# Antibody Fv substitutions against a bacterial DUF5615 domain-containing protein

The target, a DUF5615 domain-containing protein from Bacteria: MKKILLDENLPKQLKRYFSAKFEVTSVPDLGWQSKKNGELLTALDEAGIDYLLTADKNLRYQQNLEKFNVKIIVLLTFDNRLKNLIAKINEIENKIKEANKSDKIIEIDLRRK

The starting Fv, numbered sequentially along each chain: VH: EVQLVQSGAEVKKPGASVKVSCKASGYSFDDDEMYWVRQAPGQGLEWIGEIIADVSFTNFNEKFKSRATLTVDTSTSTAYLELSSLRSEDTAVYYCARIENTDYWGQGTLVTVSS VL: DIQMTQSPSSLSASVGDRVTITCKASQNVNKDLAWFQQKPGKAPKGLIRSASTLDSGVPSRFSGSGSGTDFTLTISSLQPEDFATYYCQQSNSNPVTFGQGTKVEIK

Every structure and outcome here is a computed view of the interface, not a laboratory measurement.

## Trial 1: VL N30->G

VL N30, in CDR-L1, rests against target D29. The way I see it, N30->G is a large loss for predicted binding. The variant has no reliable pose, so its contacts cannot be read. Glycine removes the side chain and loosens the backbone, and either change could unsettle this loop. The starting design remains the running best.

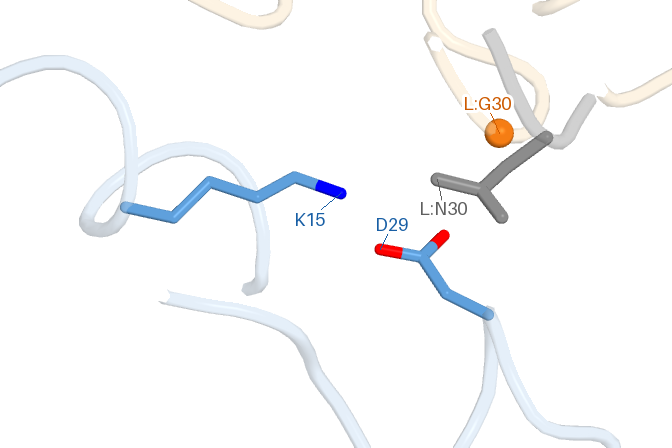
VL N30->G near target K15 and D29, with the old side chain in gray, the new one in orange and target residues in blue. In every panel, a dashed line is a polar contact in that particular model; a bond that most other predictions lack is treated as absent in the text.

## Trial 2: VH D31->Y

VH D31, in CDR-H1, forms a salt bridge with K83 on a target helix. If D31->Y is applied to the binder, binding is expected to stay about flat. The tyrosine only grazes K83. The bridge seems dispensable, perhaps because VH D54 also pairs with that lysine. D31 stays.

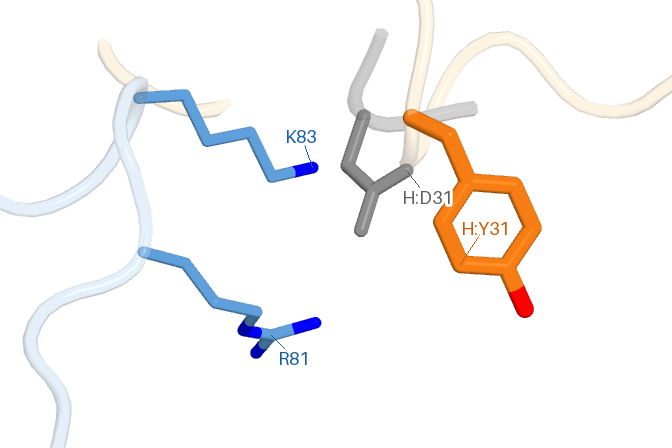
VH D31->Y with target R81 and K83.

## Trial 3: VH E100->Q

VH E100, in CDR-H3, just brushes target Q13. The binder bearing E100->Q is predicted to engage the target about as tightly as the running best does. The glutamine makes an equally faint contact, with target L82. The glutamate has no charged partner on the target in this design, which probably explains why neutralizing it matters so little. E100 is retained.

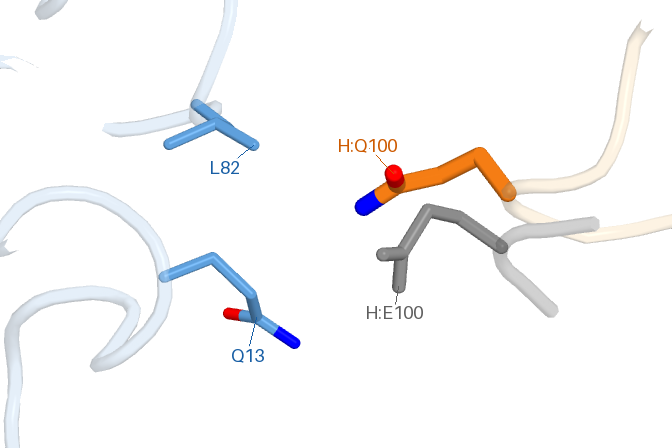
VH E100->Q with target Q13 and L82.

## Trial 4: VL D32->Q

VL D32, in CDR-L1, forms salt bridges with target K12 and K15 while lying near the like charge of target D29. With D32->Q, the predicted affinity of the binder for the target falls sharply. No dependable pose emerges. Glutamine can hydrogen bond but carries no charge, so I infer that attraction to the lysines is worth far more than relief from D29. D32 stays.

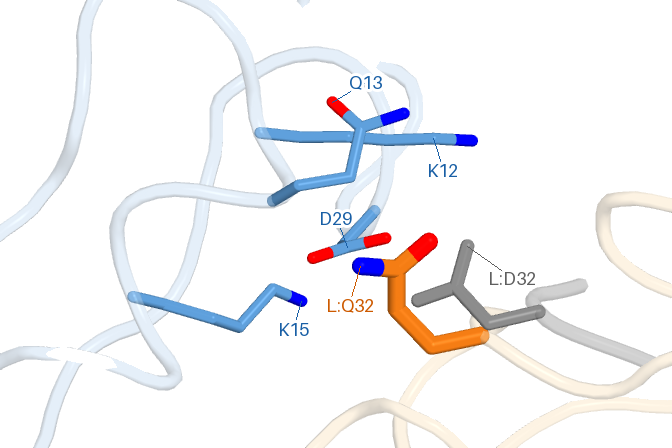
VL D32->Q with target K12, Q13, K15 and D29.

## Trial 5: VL N30->F

This substitution places an aromatic ring where VL N30 meets target D29. As long as N30->F is included, the binder is predicted to outbind the running best. The phenylalanine keeps the D29 contact and also reaches T25, on a target strand. A broad ring plausibly covers surface that asparagine cannot, which fits the poor showing of glycine here. F30 joins the running best.

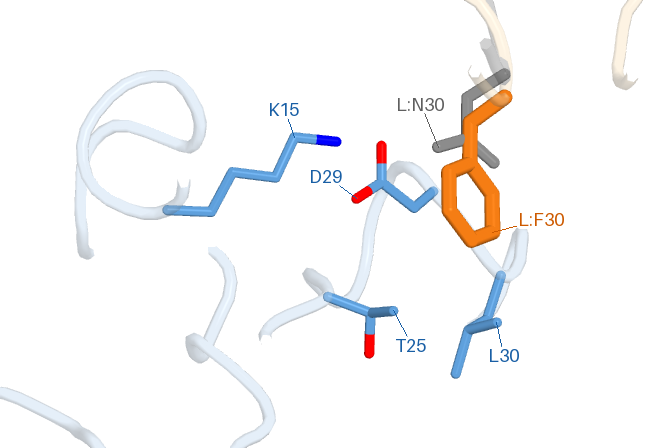
VL N30->F with target K15, T25, D29 and L30.

## Trial 6: VL F30->Y

VL F30 lies against target T25 and D29, and tyrosine adds a hydroxyl to its ring. The way I see it, F30->Y is a large loss for modelled binding.

The tyrosine keeps that packing, extends it to target L30 and hydrogen bonds to target E23. Elsewhere, VH E100 settles against target Q13, and VL S50 hydrogen bonds to target K12. These added contacts do not explain the result. Stripping water from the hydroxyl or shifting the pose might carry a cost, but that is conjecture. F30 stays.

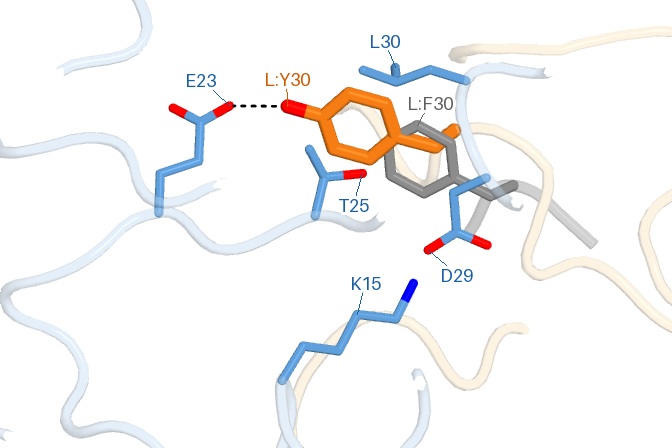
VL F30->Y with target K15, E23, T25, D29 and L30.

## Trial 7: VH F57->M

VH F57, in CDR-H2, packs against target Y17 and I86, bridging helical segments that are far apart in sequence. If F57->M is applied to the binder, predicted binding goes down steeply.

Methionine holds on to I86 but loses Y17. VH E50 also stops packing against Y17, and VL V96 against target R16. In exchange, VH V55 reaches I86 and the VL S91 backbone hydrogen bonds to R16. Hydrophobicity alone appears insufficient: the flat, rigid ring probably organizes the packing around Y17 in a way a flexible chain cannot. F57 is kept.

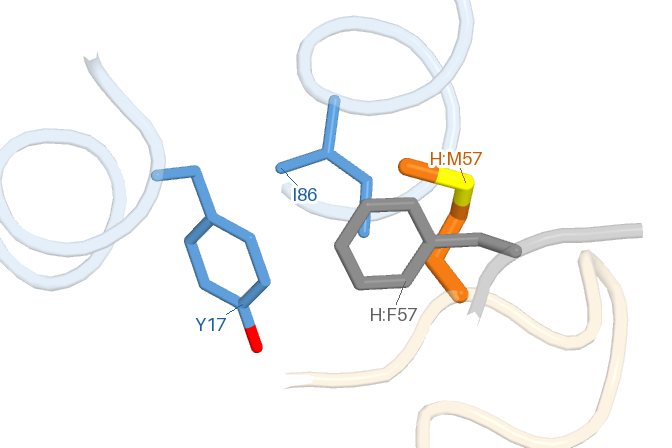
VH F57->M with target Y17 and I86.

## Trial 8: VL D32->R

This substitution reverses the charge of VL D32, the salt-bridge partner of target K12 and K15. The binder bearing D32->R is predicted to engage the target far less tightly than the running best does. It yields no trustworthy pose. Arginine might suit nearby target D29, but it would also bring bulk and positive charge up to the lysines. Together with the glutamine result, this suggests that the site needs an acid. D32 remains.

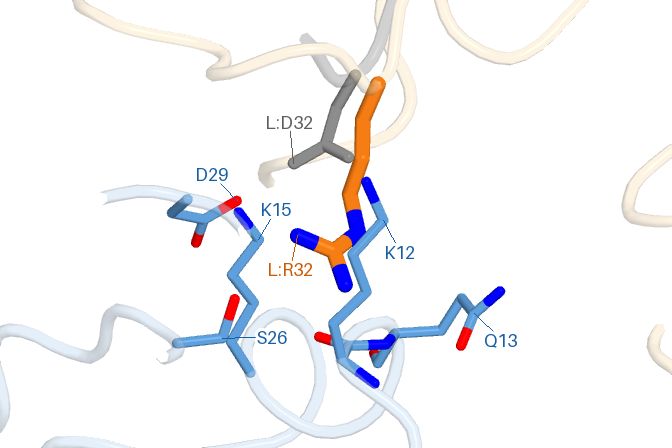
VL D32->R, overlaid on the pose of the running best, with target K12, Q13, K15, S26 and D29.

## Trial 9: VH I52->E

VH I52, in CDR-H2, packs against target K83. With I52->E, the computed affinity of the binder for the target falls.

The glutamate still leans on K83 but forms no salt bridge with it. The VH D30 backbone gains a hydrogen bond to that lysine, while VH D31 loses its packing there. Lysine has a long hydrocarbon stem, which isoleucine likely suits better than another acid in an already acidic patch of the binder. I52 stays.

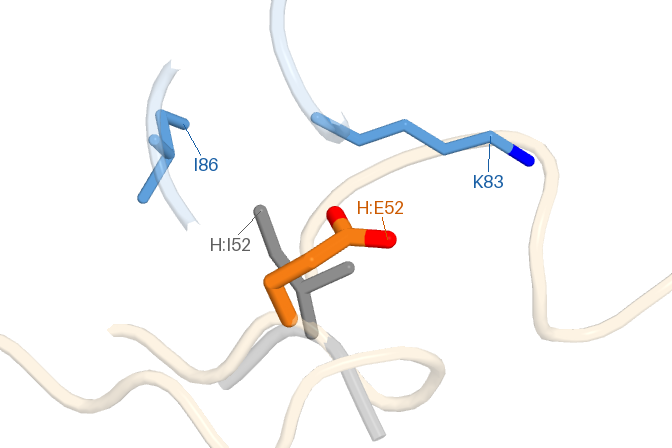
VH I52->E with target K83 and I86.

## Trial 10: VH I52->D

Here a shorter acid replaces VH I52 at its contact with target K83. As long as I52->D is included, the binder is expected to underperform the running best by a wide margin. The model cannot place this variant with confidence. Aspartate brings the same charge as glutamate with even less hydrocarbon for packing, which may be why it fares worse still. I52 is retained.

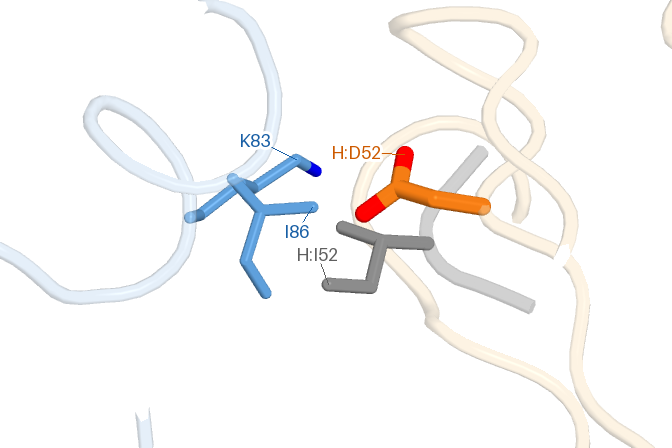
VH I52->D with target K83 and I86.

## Trial 11: VH E33->Q

VH E33, in CDR-H1, hydrogen bonds to target Y17. The way I see it, E33->Q is a gain for predicted binding. Glutamine makes a hydrogen bond to the same tyrosine, so the contacts alone do not account for the difference. Possibly a neutral amide is cheaper to bury than a carboxylate, especially with VH E50 also bound to Y17. Q33 is carried forward alongside VL F30.

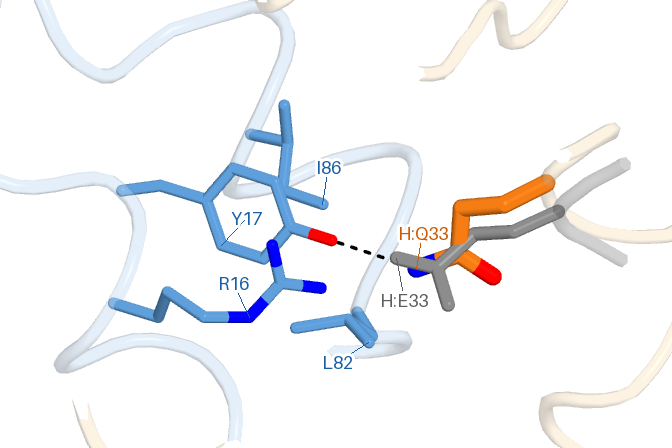
VH E33->Q with target R16, Y17, L82 and I86.

## Trial 12: VL V96->R

VL V96, in CDR-L3, packs against R16 on a target helix. If V96->R is applied to the binder, binding is predicted to go up.

The new arginine sits close to the like charge of R16, which would ordinarily be a penalty, but the surrounding network changes too. R16 gives up its salt bridge with VH E50 and a hydrogen bond with VL N94. It gains a salt bridge with VH E100 and a hydrogen bond to the VL S91 backbone. I suspect the benefit comes from this rearrangement, with the binder's nearby acids offsetting the repulsion. R96 enters the running best.

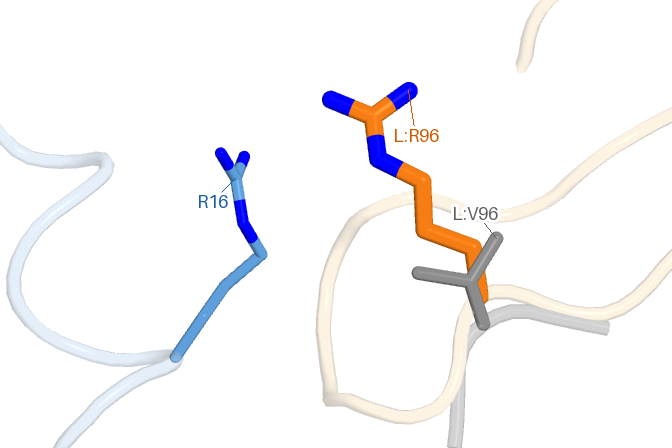
VL V96->R with target R16.

## Trial 13: VL N94->E

VL N94, in CDR-L3, packs against target R16 and hydrogen bonds to its backbone. The binder bearing N94->E is predicted to engage the target less tightly than the running best does. Glutamate makes only glancing contact with R16, losing the backbone bond without gaining a salt bridge. Asparagine can donate a hydrogen bond and a carboxylate cannot, which, along with the extra length, may explain the loss. N94 stays.

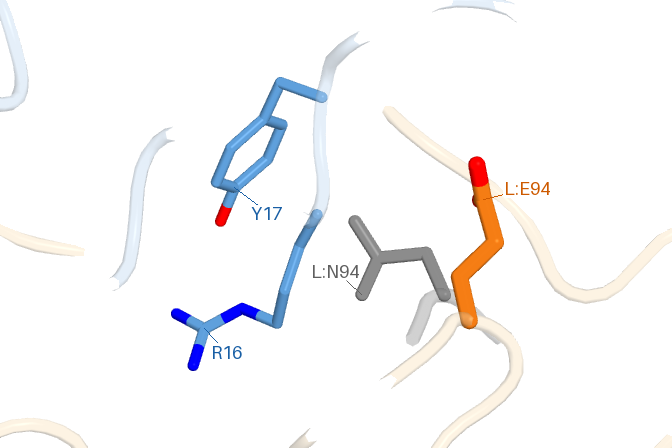
VL N94->E with target R16 and Y17.

## Trial 14: VH E100->P

In the running best, VH E100 now forms a salt bridge with target R16. With E100->P, the modelled affinity of the binder for the target falls. Proline makes no lasting contact with the target. Losing the charge pair is the simplest explanation, although proline could also distort CDR-H3. E100 is kept.

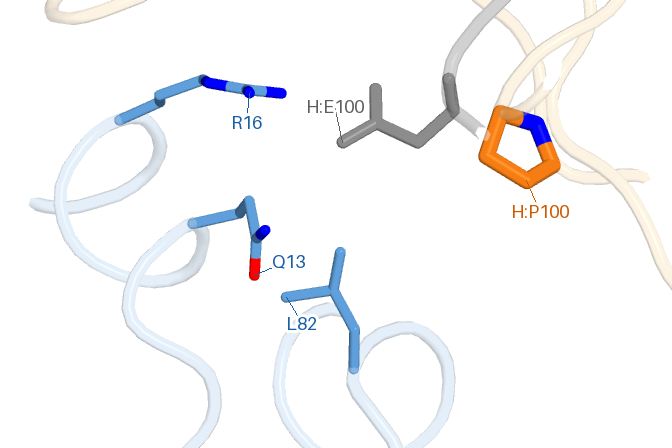
VH E100->P with target Q13, R16 and L82.

## Trial 15: VH E100->I

A branched hydrophobic side chain replaces VH E100, the acid paired with target R16. As long as E100->I is included, the binder is expected to underperform the running best. Isoleucine finds no stable partner on the target either. It lacks proline's ring constraint, so their shared outcome points toward the missing glutamate. E100 stays.

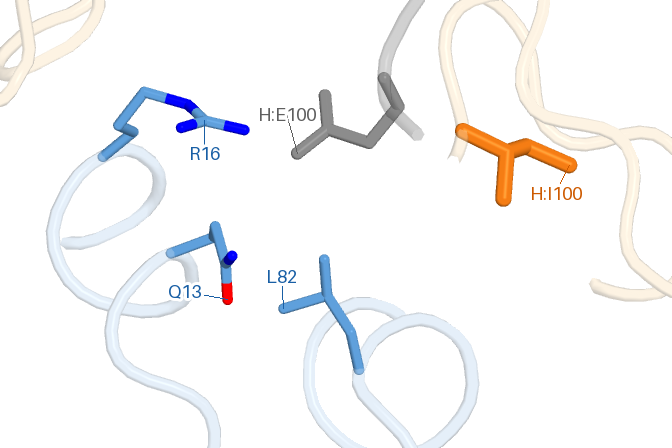
VH E100->I with target Q13, R16 and L82.

## Trial 16: VH E100->Q

The substitution from trial 3 returns, this time with VH E100 salt-bridged to target R16. The way I see it, E100->Q is a loss for predicted binding. Glutamine keeps nearly the same shape yet holds no consistent target contact, which implicates the charge itself. A substitution that was neutral earlier has become costly, most likely because VL R96 brought E100 into the R16 network. E100 remains.

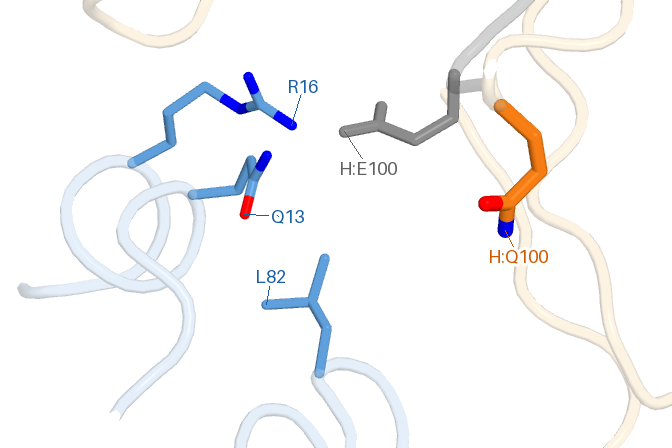
VH E100->Q with target Q13, R16 and L82.

## Trial 17: VH D54->S

VH D54, in CDR-H2, packs against target K83 and forms a salt bridge with it. If D54->S is applied to the binder, predicted binding stays roughly flat. Serine scarcely reaches K83. This mirrors the VH D31 result and suggests that either acid can cover for the other, though removing both is untested. D54 is retained.

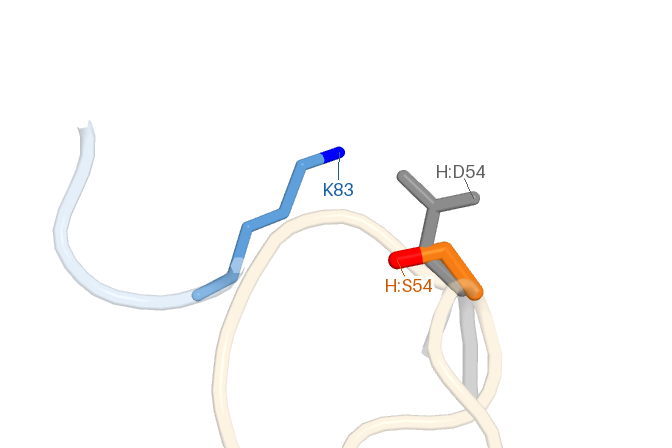
VH D54->S with target K83.

## The final design and what this target wants

The best design overall combines VH E33->Q + VL N30->F + VL V96->R. It is predicted to bind far better than the starting Fv, with a confidently modelled interface.

Its sequence: VH: EVQLVQSGAEVKKPGASVKVSCKASGYSFDDDQMYWVRQAPGQGLEWIGEIIADVSFTNFNEKFKSRATLTVDTSTSTAYLELSSLRSEDTAVYYCARIENTDYWGQGTLVTVSS VL: DIQMTQSPSSLSASVGDRVTITCKASQNVFKDLAWFQQKPGKAPKGLIRSASTLDSGVPSRFSGSGSGTDFTLTISSLQPEDFATYYCQQSNSNPRTFGQGTKVEIK

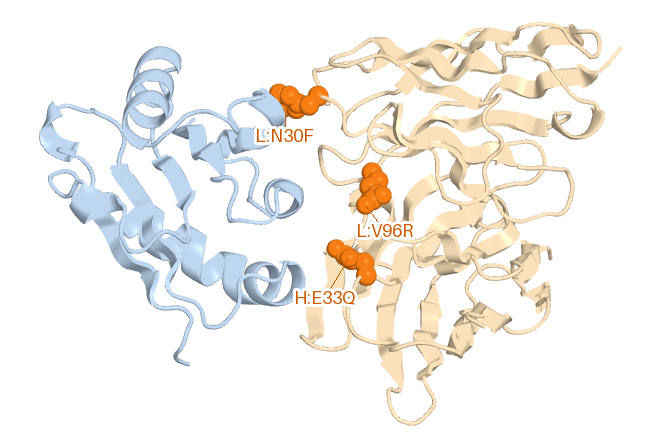
The whole final complex, with the target in pale blue, the binder in pale orange and the side chains that differ from the start as orange spheres.

The predictions favor an acid at VL 32, facing target K12 and K15, and disfavor glutamine or arginine there despite the neighboring target D29. At VL 30 they favor phenylalanine over target T25 and D29. Both glycine and the closely related tyrosine fare much worse.

Around target Y17, they favor an aromatic ring at VH 57 that also reaches target I86, and a neutral amide at VH 33. For target R16, they favor VL R96 together with an acid at VH 100, plus asparagine at VL 94 to bond with the target backbone. The preference at VH 100 appears only in designs carrying R96, so those positions are best considered together.

At target K83, the predictions favor hydrophobic packing from VH 52, while the salt bridge from either VH D31 or VH D54 can be given up at little cost. They argue against adding an acid merely because a basic target residue is near, as VH 52 and VL 94 show, and against assuming that extra contacts make a better design.